Target, a DNA-directed RNA polymerase subunit from leotiomyceta (possibly one domain of it): MFILTTISDLIQISPEDFSKFSAVAIEDNINEKYANKVIQKIGLCISFYDLLESSDGLIGHGTGLVNVNVKFRMIVFRPFKGEIMLGKIASGTEHGIKIGLEFFNDILIPPQMLMEKSRFDFAEQVWIWENEDGSEFFFDVGEVVRFRIESEEWHDQIPNAPDLGDETPTERRPPYSIIGSMQMGGTGPITWW

Starting design, a 90-residue minibinder: MLSDKEERKREAAEIIKAIFSRYLSDPGMSFEVFIDLLKTALSQLGLAFDDFEDFLDRDFENPTPEERREVAEELEEYIEELEREERARR

Co-folded model of the target and the binder:
């Protein structure tokens, strides 16, 4: 789910860009700085929405850039618990299934959040679900899946504290990640239903 | 809360308009990213976006601003039709 969040910041713009189309230049610089960046405890920044306030531009000493104080709203990705979403299977490991969106890929379906009779095939490196009649269905990379948001995790830039257990990536953890499930009927690869 | 859900739906409608504006103004945003952003926002409104393949065949490597506007206009009309159909279903 997307939300609107308000941000105040100082941005720097070339004098040429600012003098021609100041509103466009402000928007472009905000997007350059914030788009696709995570703000801790807020979410993944997607795009500038609107400008609420801006200062007069002041040319910075020694840089030649225009400094502008801005207050603006940003579109932010932060799904809520229980939200149903579509995504694509990016990979499968013994630690679960990773789901990707074109704009965000730090989504994990851990093994306990898969349907009963799901197992990981170590030889094929794929998760397999066995239905009631014994037919086997595969969680193939690239398949579109429906999944439910269960929780979110935050990892800041200060020394890492333990989070949802020791199974997270040990050296590099994404600043924002999601735990999802595919346990309900109608979840999993959409071709199954 | 119902008010929280209603506010998130209203925000989604506003966000859809902004995603269109961003796609039209940012030549660096791929059509695939644009579509996934729209899918996410449409699900917030309770709408399904099933037939996007027809629009994927129209995306171009390095499309002109005019080509981007044309695809966006067609997609906007498609979304308006989805919204009408959803209201009629209720």
């Amino acid at each position: 789910m997307f939300i609107l969040t308000t941000i105040s910041d100082l941005i720097q713009i070339s004098p040429e860009d600012f003098s021609k189309f100041s509103a466009v230049a402000i928007e472009d610089n905000i997007n350059e700085k914030y788009a696709n960046k995570v703000i801790q405890k807020i979410g993944l920044c997607i795009s500038f929405y609107d400008l609420l306030e801006s200062s007069d531009g002041l040319i910075g000493h020694g840089t030649g850039l225009v400094n502008v104080n801005v207050k603006f709203r940003m579109i932010v990705f932060r799904p809520f618990k229980g939200e149903i979403m579509l995504g694509k299977i990016a990979s499968g490991t013994e630690h679960g299934i990773k789901i990707g969106l074109e704009f965000f890929n730090d989504i994990l379906i851990p093994p306990q959040m898969l349907m009963e009779k799901s197992r990981f095939d170590f030889a094929e490196q794929v998760w397999i679900w066995e239905n009631e009649d014994g037919s086997e269905f595969f969680f193939d990379v690239g398949e579109v899946v429906r999944f439910r948001i269960e929780s979110e995790e935050w990892h800041d830039q200060i020394p890492n504290a333990p989070d949802l257990g020791d199974e997270t990536p040990t050296e590099r953890r994404p600043p924002y990640s999601i735990i999802g499930s595919m346990q309900m009927g109608g979840t999993g690869p959409i071709t199954w239903w | 809360m119902l008010s929280d859900k209603e506010e998130r739906k209203r925000e989604a409608a506003e966000i859809i308009k902004a995603i269109f504006s961003r796609y039209l103004s940012d030549p660096g945003m791929s059509f695939e990213v644009f579509i996934d952003l729209l899918k996410t926002a449409l699900s917030q409104l309770g709408l399904a976006f099933d037939d996007f393949e027809d629009f994927l065949d129209r995306d171009f490597e390095n499309p002109t601003p005019e080509e981007r506007r044309e695809v966006a206009e067609e997609l906007e009309e498609y979304i308006e039709e989805l919204e009408r159909e959803e209201r009629a279903r209720r």

The site combines hydrophobic strand residues of the target (F2, L4, I46, Y49, I75), a loop carrying E102 and F103, and a polar helical patch (E27, D28, N31). The binder meets it mainly with its first two helices, and all mutations are in the binder. Every structure here, and every gain, loss or tie, is computed rather than measured.

The first candidate is R22F. In helix 1, R22 rests against the target's N31 and S47 and hydrogen-bonds to S47 and the backbone of I46. The predicted consequence for complex formation is a large loss. The variant has no reliable pose, probably because phenylalanine cannot supply the hydrogen bonds that locate this helix.

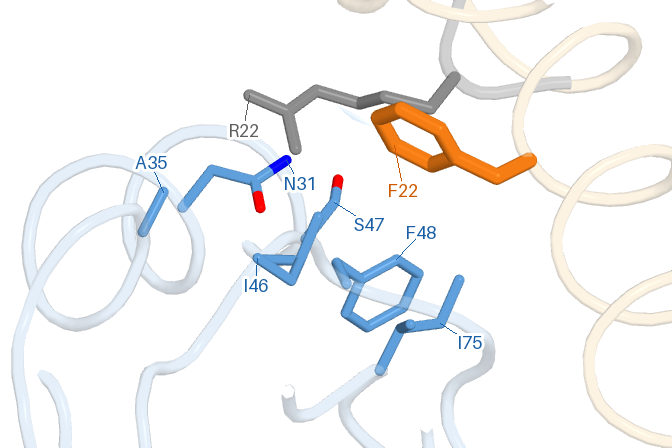
R22F near the target's N31, I46 and S47, with the old side chain in gray, the new one in orange and target residues in blue. The close-ups each come from a single predicted structure, whose polar contacts are dashed; a bond that most other predictions lack is treated as absent in the text.

A18Y enlarges a helix 1 alanine that lies against the target's Y49. Its affinity is estimated to be far lower than that of the starting design. No convincing complex emerges, which suggests that a rigid aromatic ring is too bulky here.

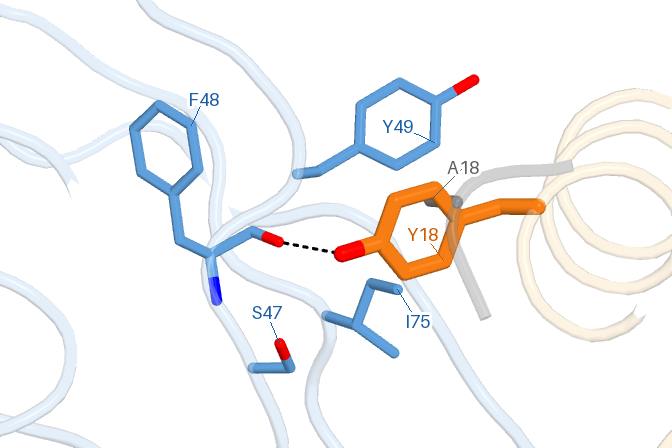
A18Y with target residues F48, Y49 and I75.

E32H replaces a helix 2 glutamate that touches the target's E102. This variant is predicted to bind more tightly and becomes the best design so far. H32 keeps the same contact, so the benefit may come from removing a negative charge beside an acidic residue.

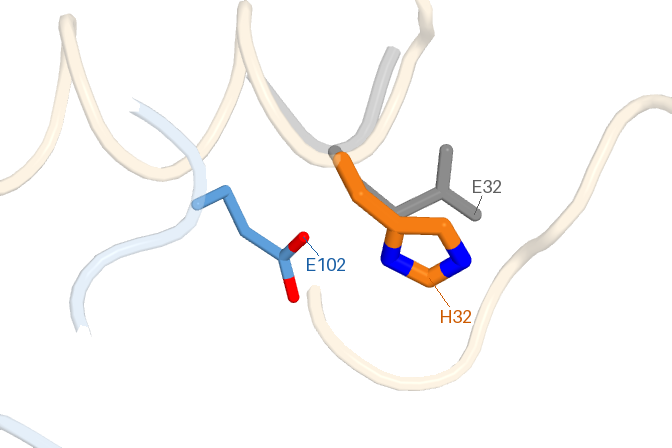
E32H beside the target's E102.

L37I alters a helix 2 leucine nestled among the target's F2, I46 and F103. The modelled effect is a large loss against the best design so far. The binder no longer docks reliably. Isoleucine is equally large but branches nearer the backbone, so shape probably matters in this hydrophobic cluster.

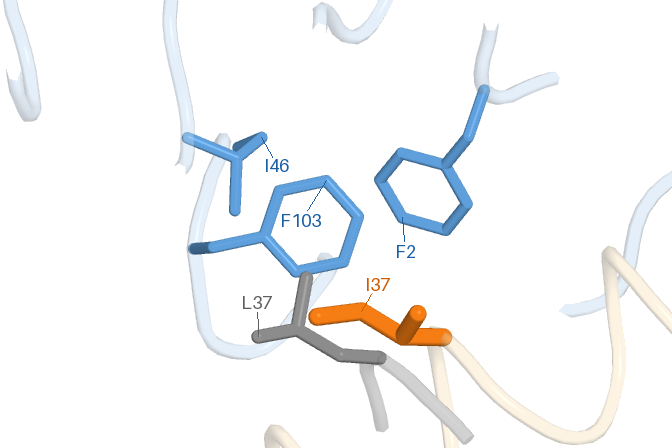
L37I among target residues F2, I46 and F103.

R8M changes a helix 1 arginine that leans on the target's F80 and forms a salt bridge with E83. Estimated affinity stays close to that of the best design so far, and the mutation is not kept. M8 only grazes the target's M1, while the binder's E14 loses a hydrogen bond to Y49 and its T40 loses contact with F103. The salt bridge appears dispensable.

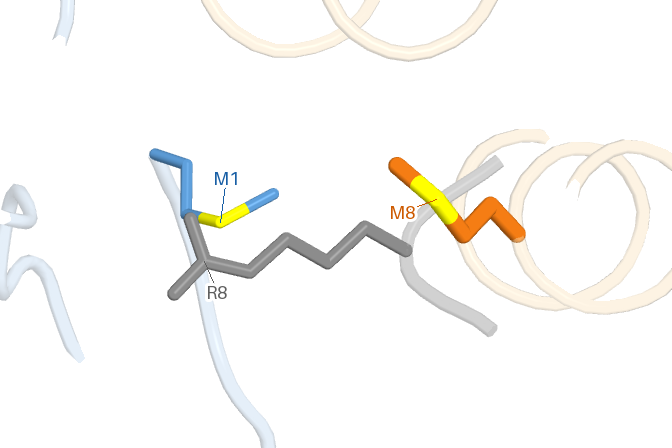
R8M near the target's M1, with the old binder laid onto the new pose.

D36K reverses the charge of a helix 2 aspartate that contacts the target's E102 and F103 and hydrogen-bonds to the E102 backbone. The variant is expected to bind far less tightly, and its placement is uncertain. Although lysine complements the charge of E102, it probably cannot reproduce the short aspartate's backbone bond.

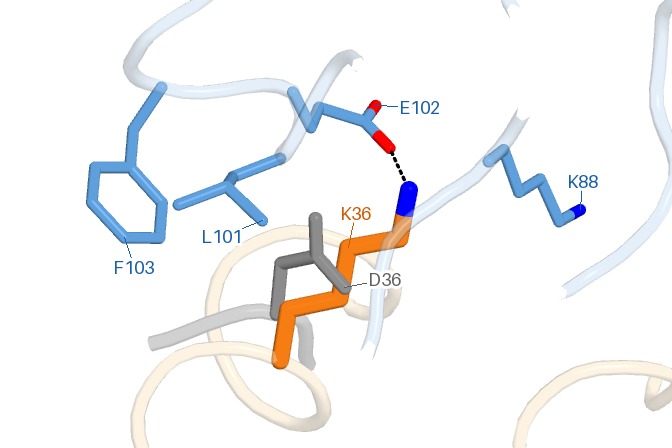
D36K with target residues L101, E102 and F103.

S25R lengthens a helix 1 serine that has no consistent contact with the target. The computed result is a gain, and it joins E32H in the best design so far. R25 forms salt bridges with the target's E27 and D28, which likely outweigh the loss of the hydrogen bond between the binder's E14 and Y49.

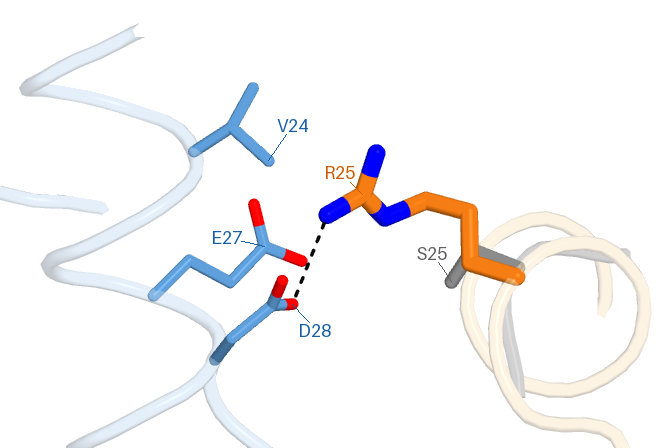
S25R with target residues V24, E27 and D28.

R25I swaps that arginine, paired with E27 and D28, for a hydrophobic residue. Affinity is estimated to fall far below that of the best design so far. I25 makes no lasting contact. The binder's E14 regains its hydrogen bond, but R22 loses the target's N31 and R8 loses E83. The acidic patch seems to favor a long, positive side chain.

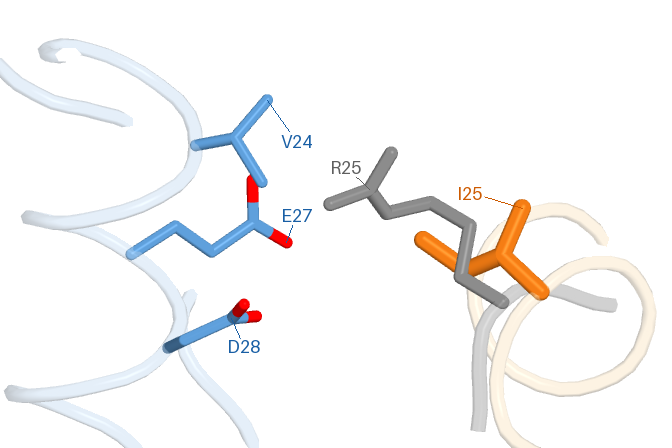
R25I with target residues V24, E27 and D28.

Q44V replaces a helix 2 glutamine that hydrogen-bonds to the backbone of the target's F2. The variant is predicted to bind much more weakly. V44 rests on the target's M1, and the binder's I15 and R22 lose their contact with L4 and hydrogen bond to N31, respectively. The likely cause is that valine's side chain cannot bond to the strand backbone.

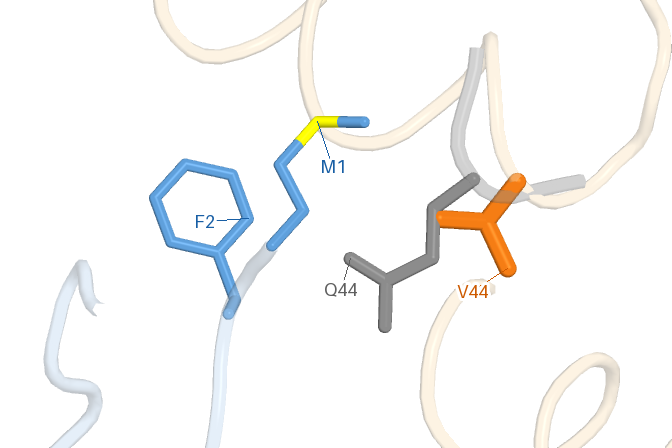
Q44V beside the target's M1 and F2.

A18S adds a hydroxyl to the alanine against the target's Y49. It makes essentially no difference to predicted binding, and alanine stays. S18 still touches Y49; the binder's I19 picks up F2, and its R8 trades E83 for M1. Serine is presumably small enough to fit without filling much more space.

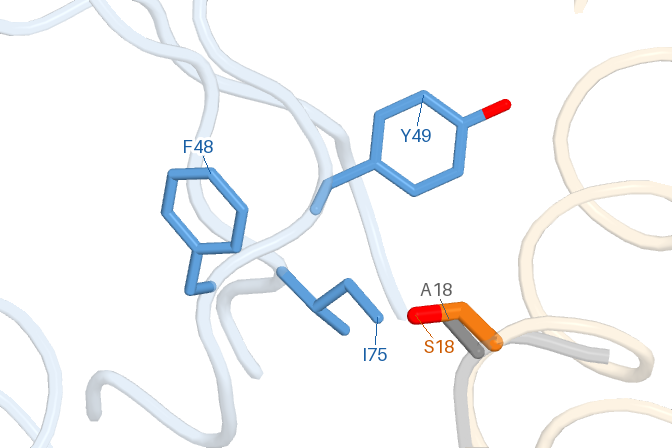
A18S with target residues F48, Y49 and I75.

R8A trims the arginine that meets the target's F80 and E83. Its estimated affinity is lower than that of the best design so far. A8 has no regular partner, and the binder's R22 loses its hydrogen bond to N31. Since methionine is tolerated, length may matter more than charge, though methionine's scant contact leaves this uncertain.

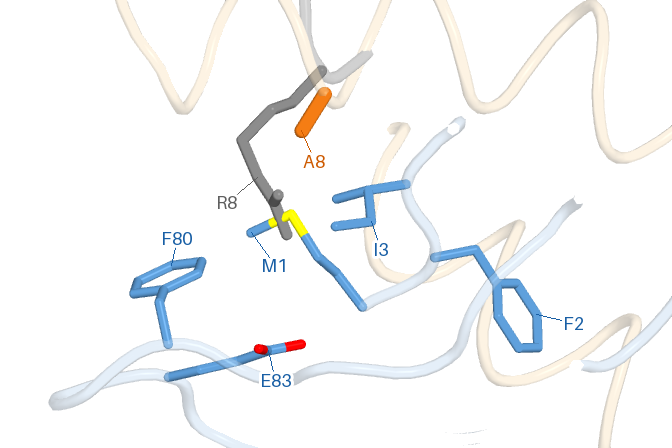
R8A with target residues M1, F80 and E83.

Q44L puts leucine in place of the glutamine bonded to the target's F2 backbone. The variant is modelled as binding far less tightly. L44 merely brushes M1 and F2. The binder's S21 gains a hydrogen bond to E27, but the losses seen with valine recur, and R8 parts from E83. Leucine is nearer glutamine in size, which points to the missing amide as the problem.

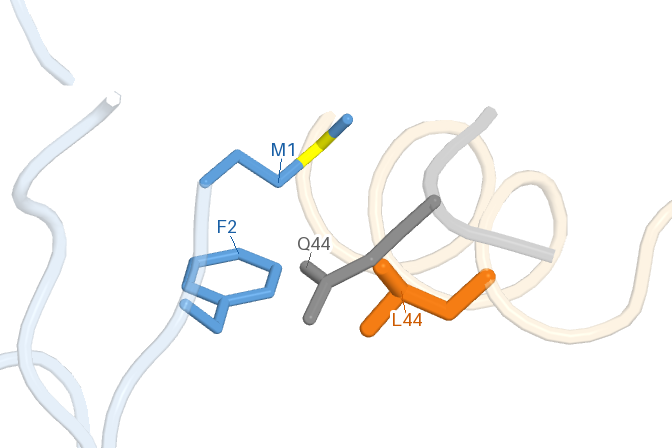
Q44L beside the target's M1 and F2.

A18I places a branched hydrophobic residue where alanine meets the target's Y49. The predicted consequence is a gain, and it is carried forward with E32H and S25R. I18 touches both Y49 and I75. The binder's I15 shifts from L4 to Y49 and T40 reaches F77, although R8 and R22 lose their bonds to E83 and N31. Isoleucine plausibly fills space that alanine and serine leave open, without tyrosine's bulk.

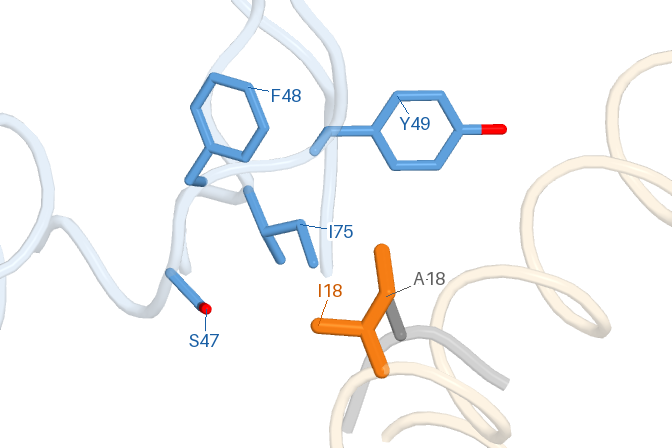
A18I with target residues F48, Y49 and I75.

E14R reverses the charge of a helix 1 glutamate lying along the target's Y49. Affinity is estimated to match that of the best design so far, roughly, so E14 remains. R14 keeps the contact and hydrogen-bonds to the Y49 backbone, while the binder's F49 meets the target's L86. The contacts do not explain why these additions bring no benefit.

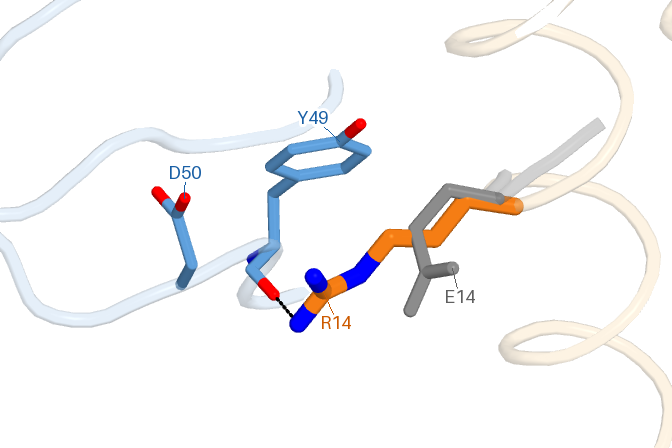
E14R with target residues Y49 and D50.

L37A shortens the leucine set among the target's F2, I46 and F103. This variant is expected to bind far more weakly and has no dependable pose. Alanine probably leaves a cavity; taken with L37I, this suggests the cluster needs both leucine's volume and its shape.

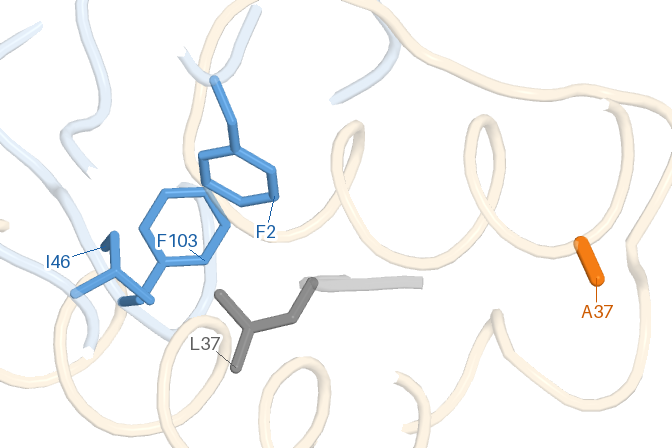
L37A laid onto the earlier design's pose, with target residues F2, I46 and F103.

A41G removes a helix 2 methyl group that sits against the target's F2. Computed binding is about unchanged, and the mutation is not adopted. G41 hardly reaches F2, but the binder's I19 now does, and I15 regains L4, perhaps in compensation.

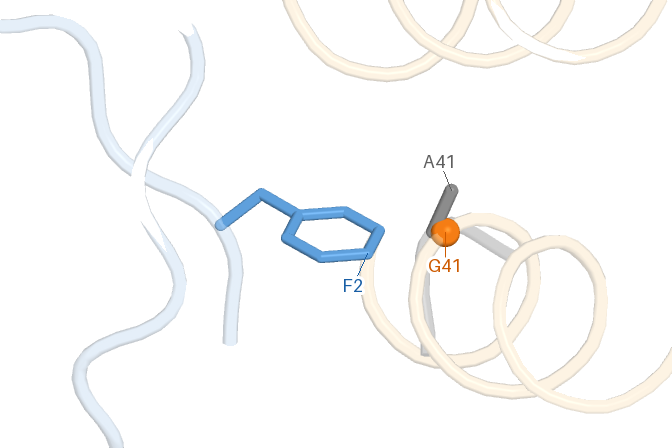
A41G beside the target's F2.

I18M substitutes a flexible chain for the isoleucine against the target's Y49 and I75. Its estimated affinity is lower than that of the best design so far. M18 touches the same residues, but the binder's I15, T40 and Q44 lose Y49, F77 and M1, respectively, while R8, I15 and R22 gain F80, L4 and N31. Compact isoleucine may seat the helices better.

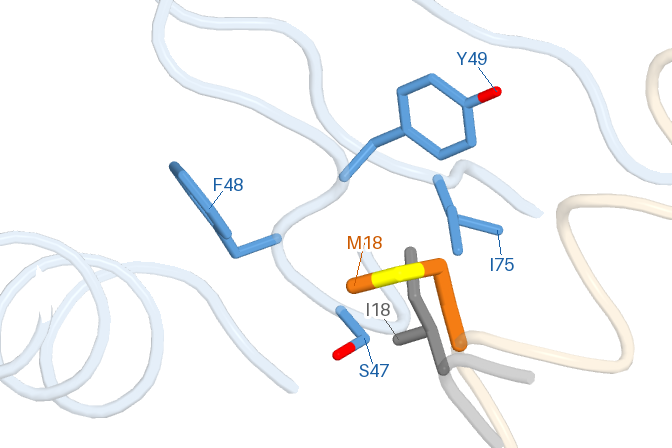
I18M with target residues F48, Y49 and I75.

The best design overall carries A18I, S25R and E32H. It has a confidently modelled interface and is predicted to bind far better than the start.

Final design: MLSDKEERKREAAEIIKIIFSRYLRDPGMSFHVFIDLLKTALSQLGLAFDDFEDFLDRDFENPTPEERREVAEELEEYIEELEREERARR

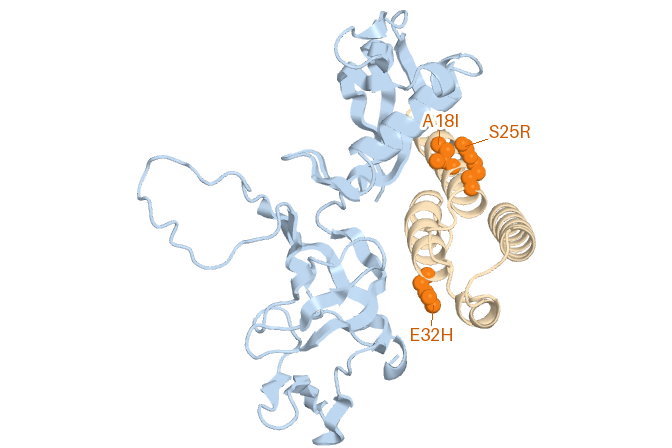
The final complex, with the target in pale blue, the binder in pale orange and the side chains that differ from the start as orange spheres.

The predictions favor a closely fitted hydrophobic center held by hydrogen bonds to the target's backbone. On the binder, that means leucine at 37 against the target's F2, I46 and F103, and isoleucine at 18 against Y49 and I75. The binder's I15 and T40 contribute contacts but are untested. Its R22, D36 and Q44 bond to the backbones of the target's I46, E102 and F2, and every replacement tried at these positions brings a large predicted loss.

Around that center, the predictions favor histidine over glutamate at binder position 32, and arginine at 25 near the target's E27 and D28, although those salt bridges are not among the final model's steady contacts. Positions 14 and 41 tolerate the changes tried, and position 8 accepts methionine but fares worse with alanine. The predictions argue against an aromatic ring at 18, a smaller or differently branched residue at 37, hydrophobic replacements at 22, 25 or 44, and giving up the backbone bond at 36 for a complementary charge.